A leucine on a loop, just ahead of a pair of cysteines, marks the binding site considered here on thioredoxin TrxA from Mycobacterium.

Target sequence: MATEDLTAANFKQTVHGNDSVLVYVWAPLCAPCDVFAPTYEGSSDKHPDIVHGKVNFETEQELVSAAAVKHLPTLMAFKKGKLVLKQAGIANPAVMDDLVRHLREYRIEPAVAQKACSSPRLRSPQARPEQTRPAAALWLTWLPKT

The starting design is a helical minibinder of 68 residues: DNELAKYYEKNRDDYVKYYLRYFKKGVSKERIEQGIELRIDFYKDKPVISKFYKNVLRDFRREARLLQ

Nothing here is measured in a lab: the structures are predictions, and each effect is judged from the modelled interface. Every design is compared with the parent sequence, the best one so far. All swaps are in the binder, and the residues they touch belong to the target.

Problem: R12, in the binder's first helix, has no steady contact with the target. What does R12Y do?

Solution: The design is predicted to bind more tightly and becomes the parent sequence. Y12 makes no steady contact either, but binder Y15 now rests on target A31, and binder Y19 lies against target L29 and hydrogen-bonds to its backbone. The benefit seems indirect, perhaps through how the helix sits.

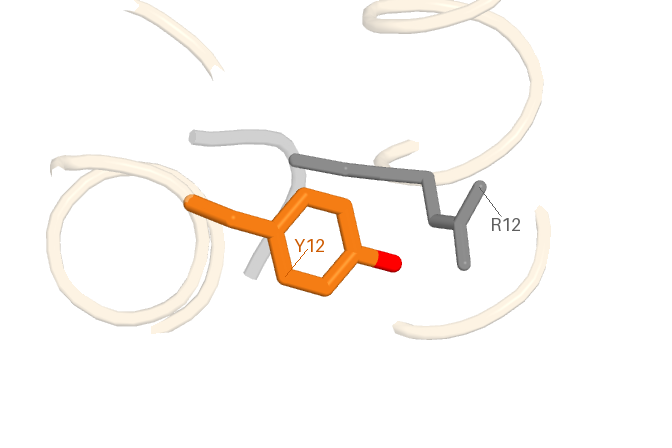
R12Y, with the old side chain gray and the new one orange; target residues, blue in these close-ups, are too distant to be drawn here. The close-ups each come from a single predicted structure, whose polar contacts are dashed; some don't hold up in repeat predictions, and the text doesn't count them.

Problem: Binder Y18 touches target L29, C30, A31 and D34, hydrogen-bonding to D34 and the C30 backbone, while Y19 holds L29. How does Y18F/Y19F fare?

Solution: Predicted binding is greatly reduced, and no reliable complex emerges. Phenylalanine keeps each ring but lacks the hydroxyl, so lost hydrogen bonds are the likely cause.

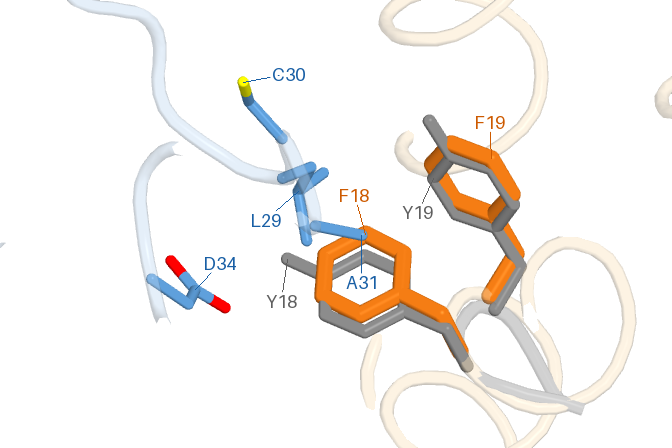
Y18F/Y19F laid onto the parent's pose, with target L29, C30, A31 and D34.

Problem: What about Y19F alone, at the tyrosine bonded to the target's L29 backbone?

Solution: This design is also predicted to bind far more weakly, with no dependable placement. Only a hydroxyl is removed, which suggests that its bond to the loop helps fix the binder in position.

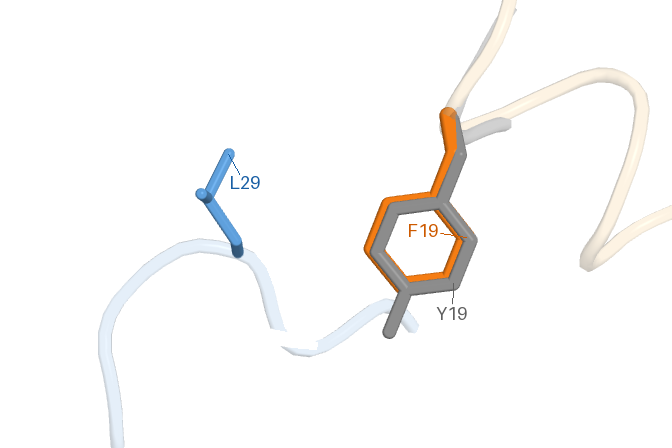
Y19F laid onto the parent's pose, beside target L29.

Problem: Binder L4, in the first helix, grazes target H71 and A136, and Y18 spans L29 to A31 plus D34. What follows from L4Q/Y18M?

Solution: Predicted binding is sharply reduced, and the docking becomes uncertain. Methionine cannot reproduce the hydrogen bonds of Y18, though L4Q may share the blame.

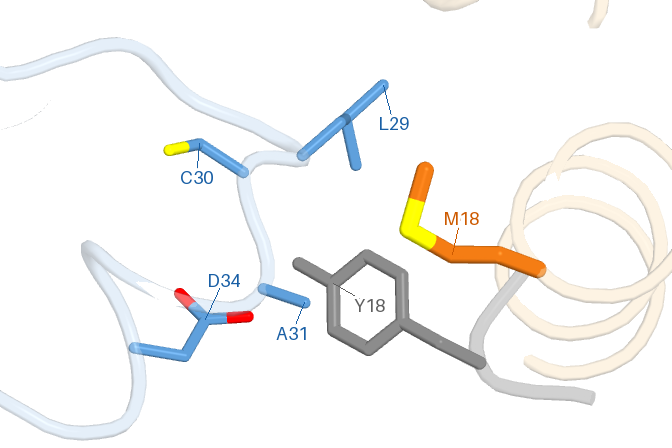
Y18M with target L29, C30, A31 and D34.

Problem: Binder Y15 covers target A31 and P32, and K46, in a binder loop, leans on H71. What is the effect of Y15R/K46Q?

Solution: The pair is predicted to bind much more weakly, without a credible pose. Charged arginine is probably a poor cover for alanine and proline, but the two swaps are not separated.

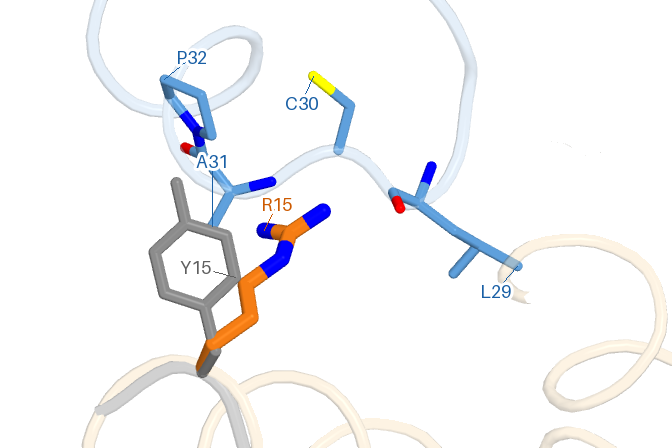
Y15R laid onto the parent's pose, with target L29, C30, A31 and P32.

Problem: In the binder's second helix, L38 touches target E58, while R39 contacts C30 and hydrogen-bonds to the L29 backbone. Where does L38I/R39I lead?

Solution: Predicted binding is greatly improved, and both swaps enter the parent sequence. I38 reaches F57 as well as E58, and I39 stays against C30 without the hydrogen bond. Compact nonpolar side chains may suit this largely hydrophobic patch, although neither swap can be credited alone.

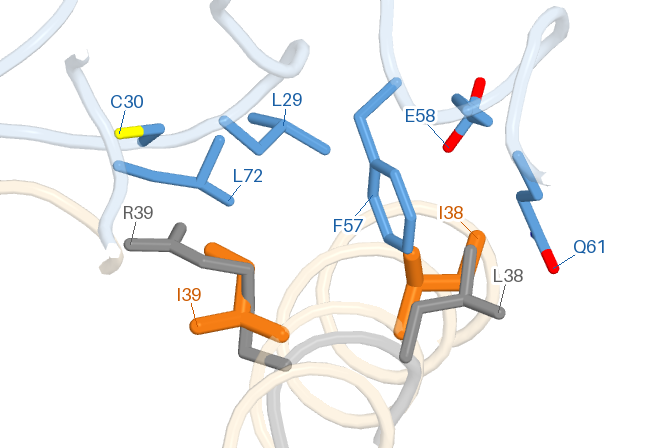
L38I/R39I with target L29, C30, F57, E58, Q61 and L72.

Problem: Binder I38 meets target F57 and E58, and F42, one turn along, nestles among F57, V69, K70, H71 and L72. How does I38F/F42L compare?

Solution: It is predicted to bind far more weakly. The binder shifts, F38 trades E58 for L72, and L42 loses V69. Binder D45 gains a hydrogen bond to H71, but Y18 loses its bond to C30. Moving the ring along the helix apparently upsets the fit.

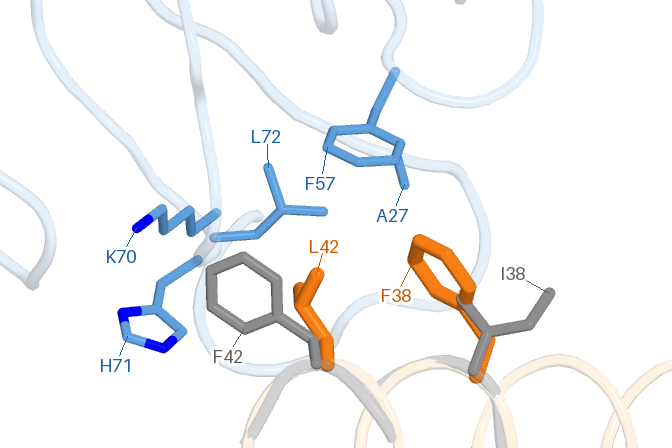
I38F/F42L with the old binder laid onto the new pose, near target F57, K70, H71 and L72.

Problem: Binder E3, near the start of the first helix, only brushes target A136, whereas Y15 sits on A31 and P32. What happens with E3A/Y15S?

Solution: Predicted binding is heavily reduced. The binder moves, and neither new residue keeps a steady contact. Serine is probably too small to cover what the ring did, though E3A is not tested separately.

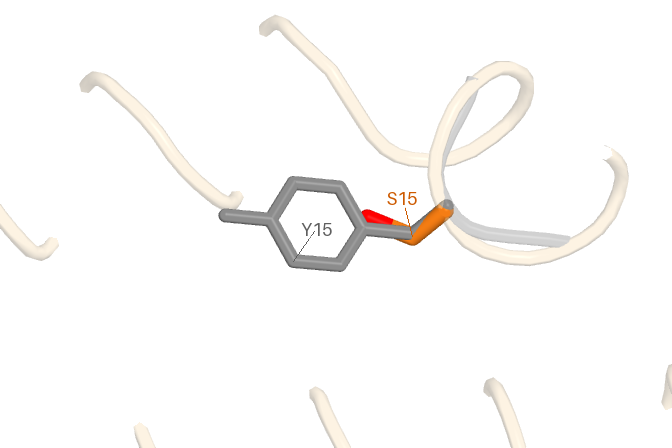
Y15S with the old binder laid onto the new pose; no target residue is near enough to draw.

Problem: Binder Y19 bonds to the target's L29 backbone, and Y53, in the third helix, skims P32. What comes of Y19W/Y53R?

Solution: The design is predicted to bind much more weakly, and its position is unresolved. Tryptophan is bulkier and holds its hydrogen-bond donor elsewhere, so it may miss the backbone. Y53R could also contribute.

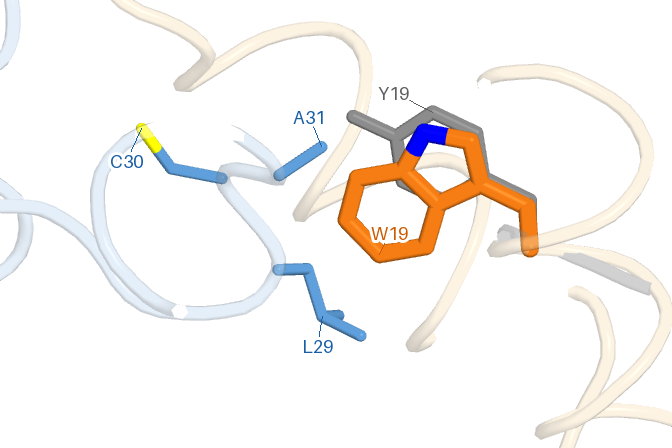
Y19W laid onto the parent's pose, with target L29, C30 and A31.

Problem: Binder Y18 hydrogen-bonds to target C30 and D34, while I49, in the third helix, lightly touches H71. What does Y18V/I49V do?

Solution: Predicted binding is strongly reduced. V18 reaches only A31 and V49 has no steady partner, although binder Y22 now rests against D34. Losing the reach and hydroxyl of Y18 is the likelier explanation.

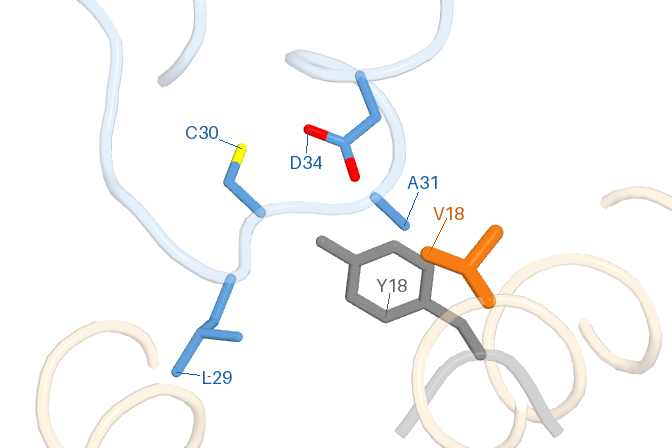
Y18V with target L29, C30, A31 and D34.

Problem: In the current parent sequence, binder L4 lies against target A136. How does L4K fare?

Solution: This single swap is predicted to bind far more weakly. K4 finds no steady partner, but so small a lost contact hardly explains so large an effect.

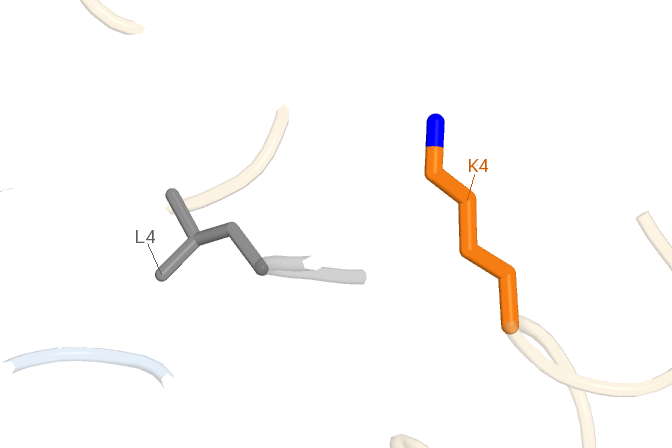
L4K with the old binder laid onto the new pose; no target residue is close enough to appear.

Problem: Binder Y7, in the first helix, touches target W139, and F42 sits between F57 and the V69 to L72 loop. What is the result of Y7D/F42M?

Solution: Predicted binding is reduced. The binder shifts, D7 forms a salt bridge with target R128, binder D45 bonds to H71, and M42 loses V69. The new polar contacts apparently do not make up for the aromatic packing given up.

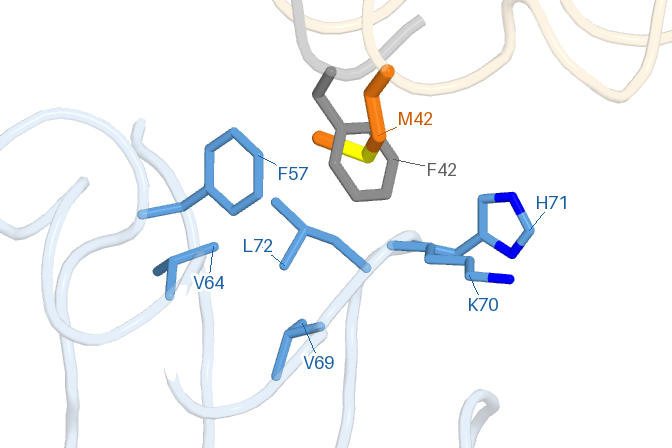
F42M with target F57, V64, V69, K70, H71 and L72.

Problem: Binder I39 contacts target C30, while Y43, also in the second helix, rests on H71 and hydrogen-bonds to the L72 backbone. What about I39L/Y43H?

Solution: The pair is predicted to bind much more weakly. L39 keeps C30, and binder K46 gains a bond to the K70 backbone, but H43 only grazes K70, H71 and L72. Histidine may be too short to make the tyrosine's bond.

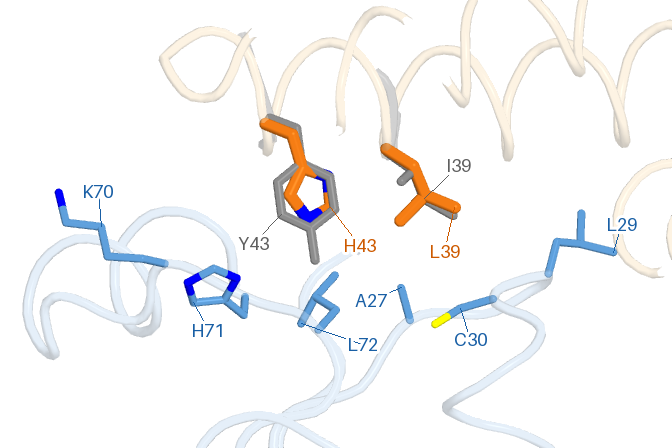
I39L/Y43H with target L29, C30, K70, H71 and L72.

Problem: Binder Y19 both lies against target L29 and bonds to its backbone. What does Y19N change?

Solution: Predicted binding is drastically reduced, with no trustworthy arrangement. Asparagine can donate a hydrogen bond but is short and has no ring. Together with Y19F, this suggests that the position needs a donor at tyrosine's reach.

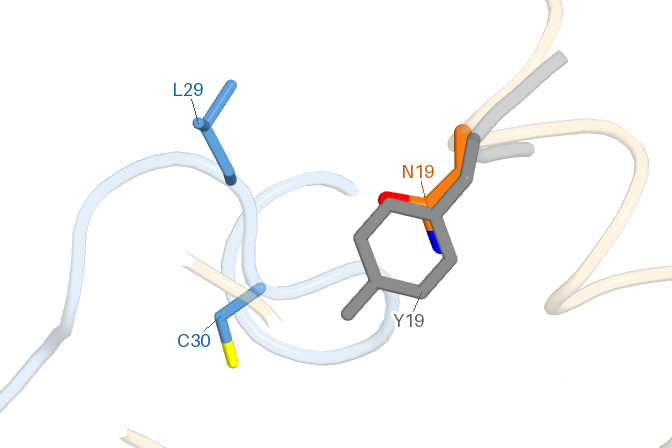
Y19N with target L29 and C30.

Problem: Binder Y7 meets target W139, and Y19 holds L29. How does Y7K/Y19W turn out?

Solution: It is predicted to bind far more weakly, and no convincing complex forms. Both designs carrying W19 behave alike, which points to the tryptophan without clearing Y7K.

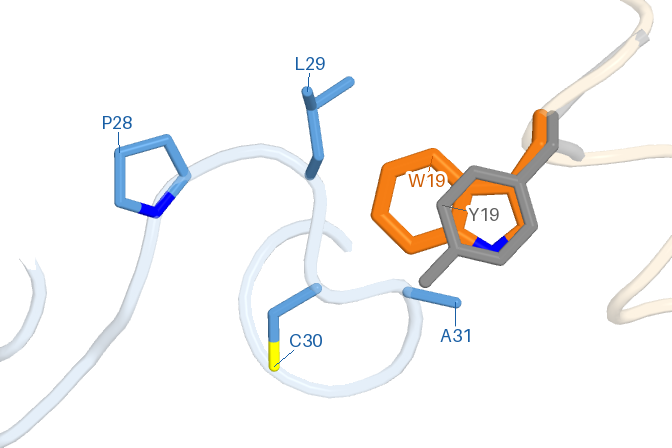
Y19W laid onto the parent's pose, with target P28, L29, C30 and A31.

Problem: Binder Y18 lies along the target's C30 region, and F42 against F57 and the V69 to L72 loop. What follows from Y18M/F42R?

Solution: Predicted binding is severely reduced, leaving the pose undetermined. The design removes the hydroxyl at 18 and puts a charge into largely nonpolar surroundings at 42, and either might be enough.

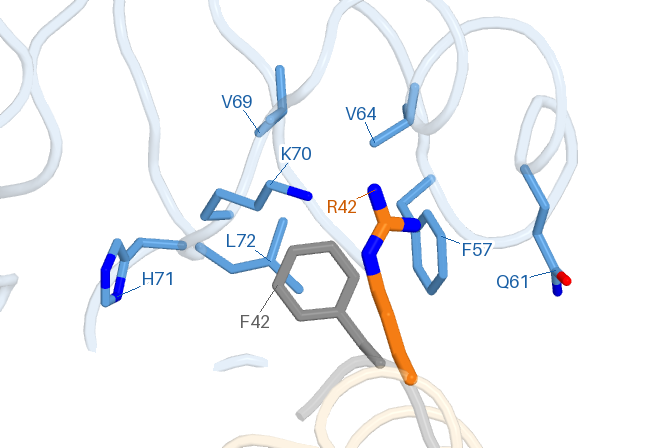
F42R laid onto the parent's pose, with target F57, V64, V69, K70, H71 and L72.

Problem: Binder Y22, in the first helix, touches target L29 and hydrogen-bonds to D34, while K46 lies against K70 and H71. What is the effect of Y22K/K46D?

Solution: The design is predicted to bind more tightly, and both swaps join the parent sequence. K22 keeps L29 and forms a salt bridge with D34, while D46 just brushes H71. The new charge pair may help, as may removing a positive charge beside target K70.

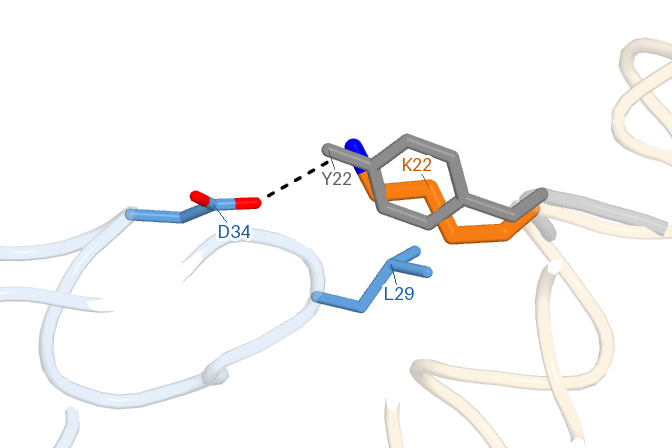
Y22K with target L29 and D34.

Problem: Binder F42 contacts target F57 and V69 through L72. What does F42Y do?

Solution: Predicted binding is greatly reduced. The binder shifts, and Y42 touches F57, V64 and S65 and bonds to the V69 backbone. Binder I39 moves from C30 to L72, and Y43 leaves H71 and L72 for K70. Accommodating the hydroxyl seems to pull the second helix out of place.

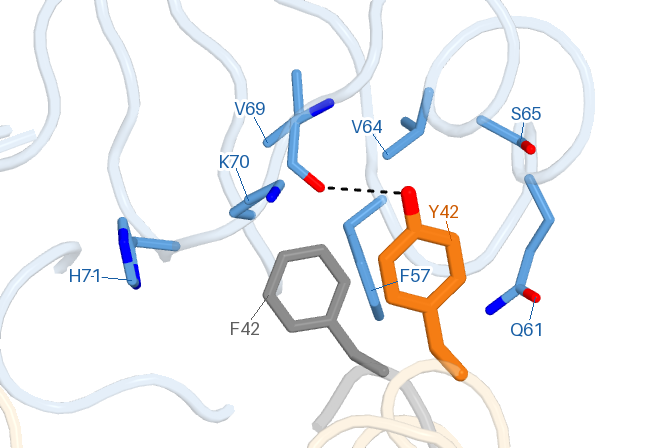
F42Y with target F57, V64, S65, V69, K70 and H71.

Problem: Binder I39 rests on target C30, and D46 grazes H71. How does I39L/D46N compare?

Solution: Predicted binding is essentially unchanged, so the parent sequence stays. Both new residues keep the same contacts. Leucine seems tolerated at 39, which makes Y43H the likelier cause of the earlier loss, and a negative charge at 46 appears dispensable.

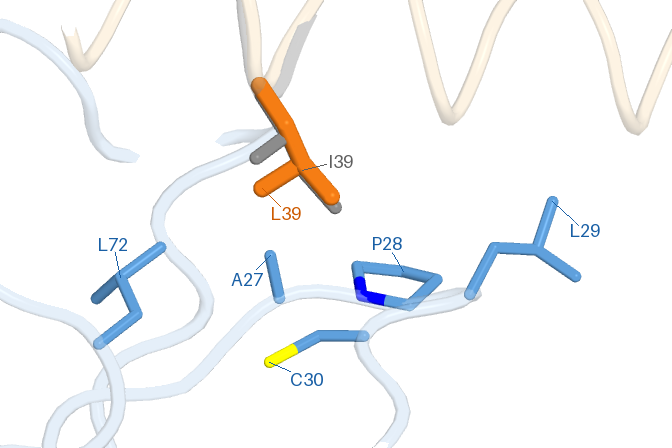
I39L with target A27, P28, L29, C30 and L72.

The best design overall carries R12Y/Y22K/L38I/R39I/K46D and is predicted to bind far more tightly than the starting design, with a confidently modelled interface: DNELAKYYEKNYDDYVKYYLRKFKKGVSKERIEQGIEIIIDFYKDDPVISKFYKNVLRDFRREARLLQ

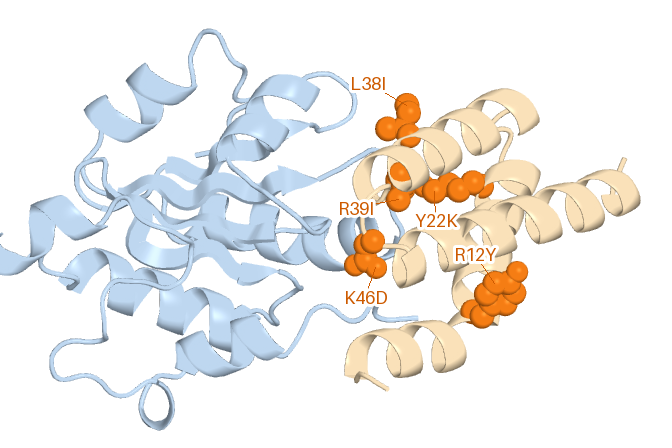
The whole final complex, with the target pale blue, the binder pale orange and the side chains that differ from the start as orange spheres.

The predictions favor a binder that holds two neighboring patches of this target. Around target L29 to D34, they favor tyrosines on the first helix: Y19 bonding to the L29 backbone, Y18 reaching D34, and Y15 covering A31 and P32. Evidence is firmest for Y19, since the other two change only in pairs. Positive side chains complement the target's acids, with binder K22 facing D34 and R31 facing E58.

On the second helix, the predictions favor aliphatic residues at 38 and 39 against target F57 and C30, phenylalanine at 42 between F57 and the V69 to L72 loop, and tyrosine at 43 reaching the L72 backbone. Away from these patches, they prefer tyrosine to arginine at 12 and leucine to lysine at 4, for reasons the contacts leave unclear. They argue against shrinking the interface rings, removing the hydroxyl at 19, or adding one at 42.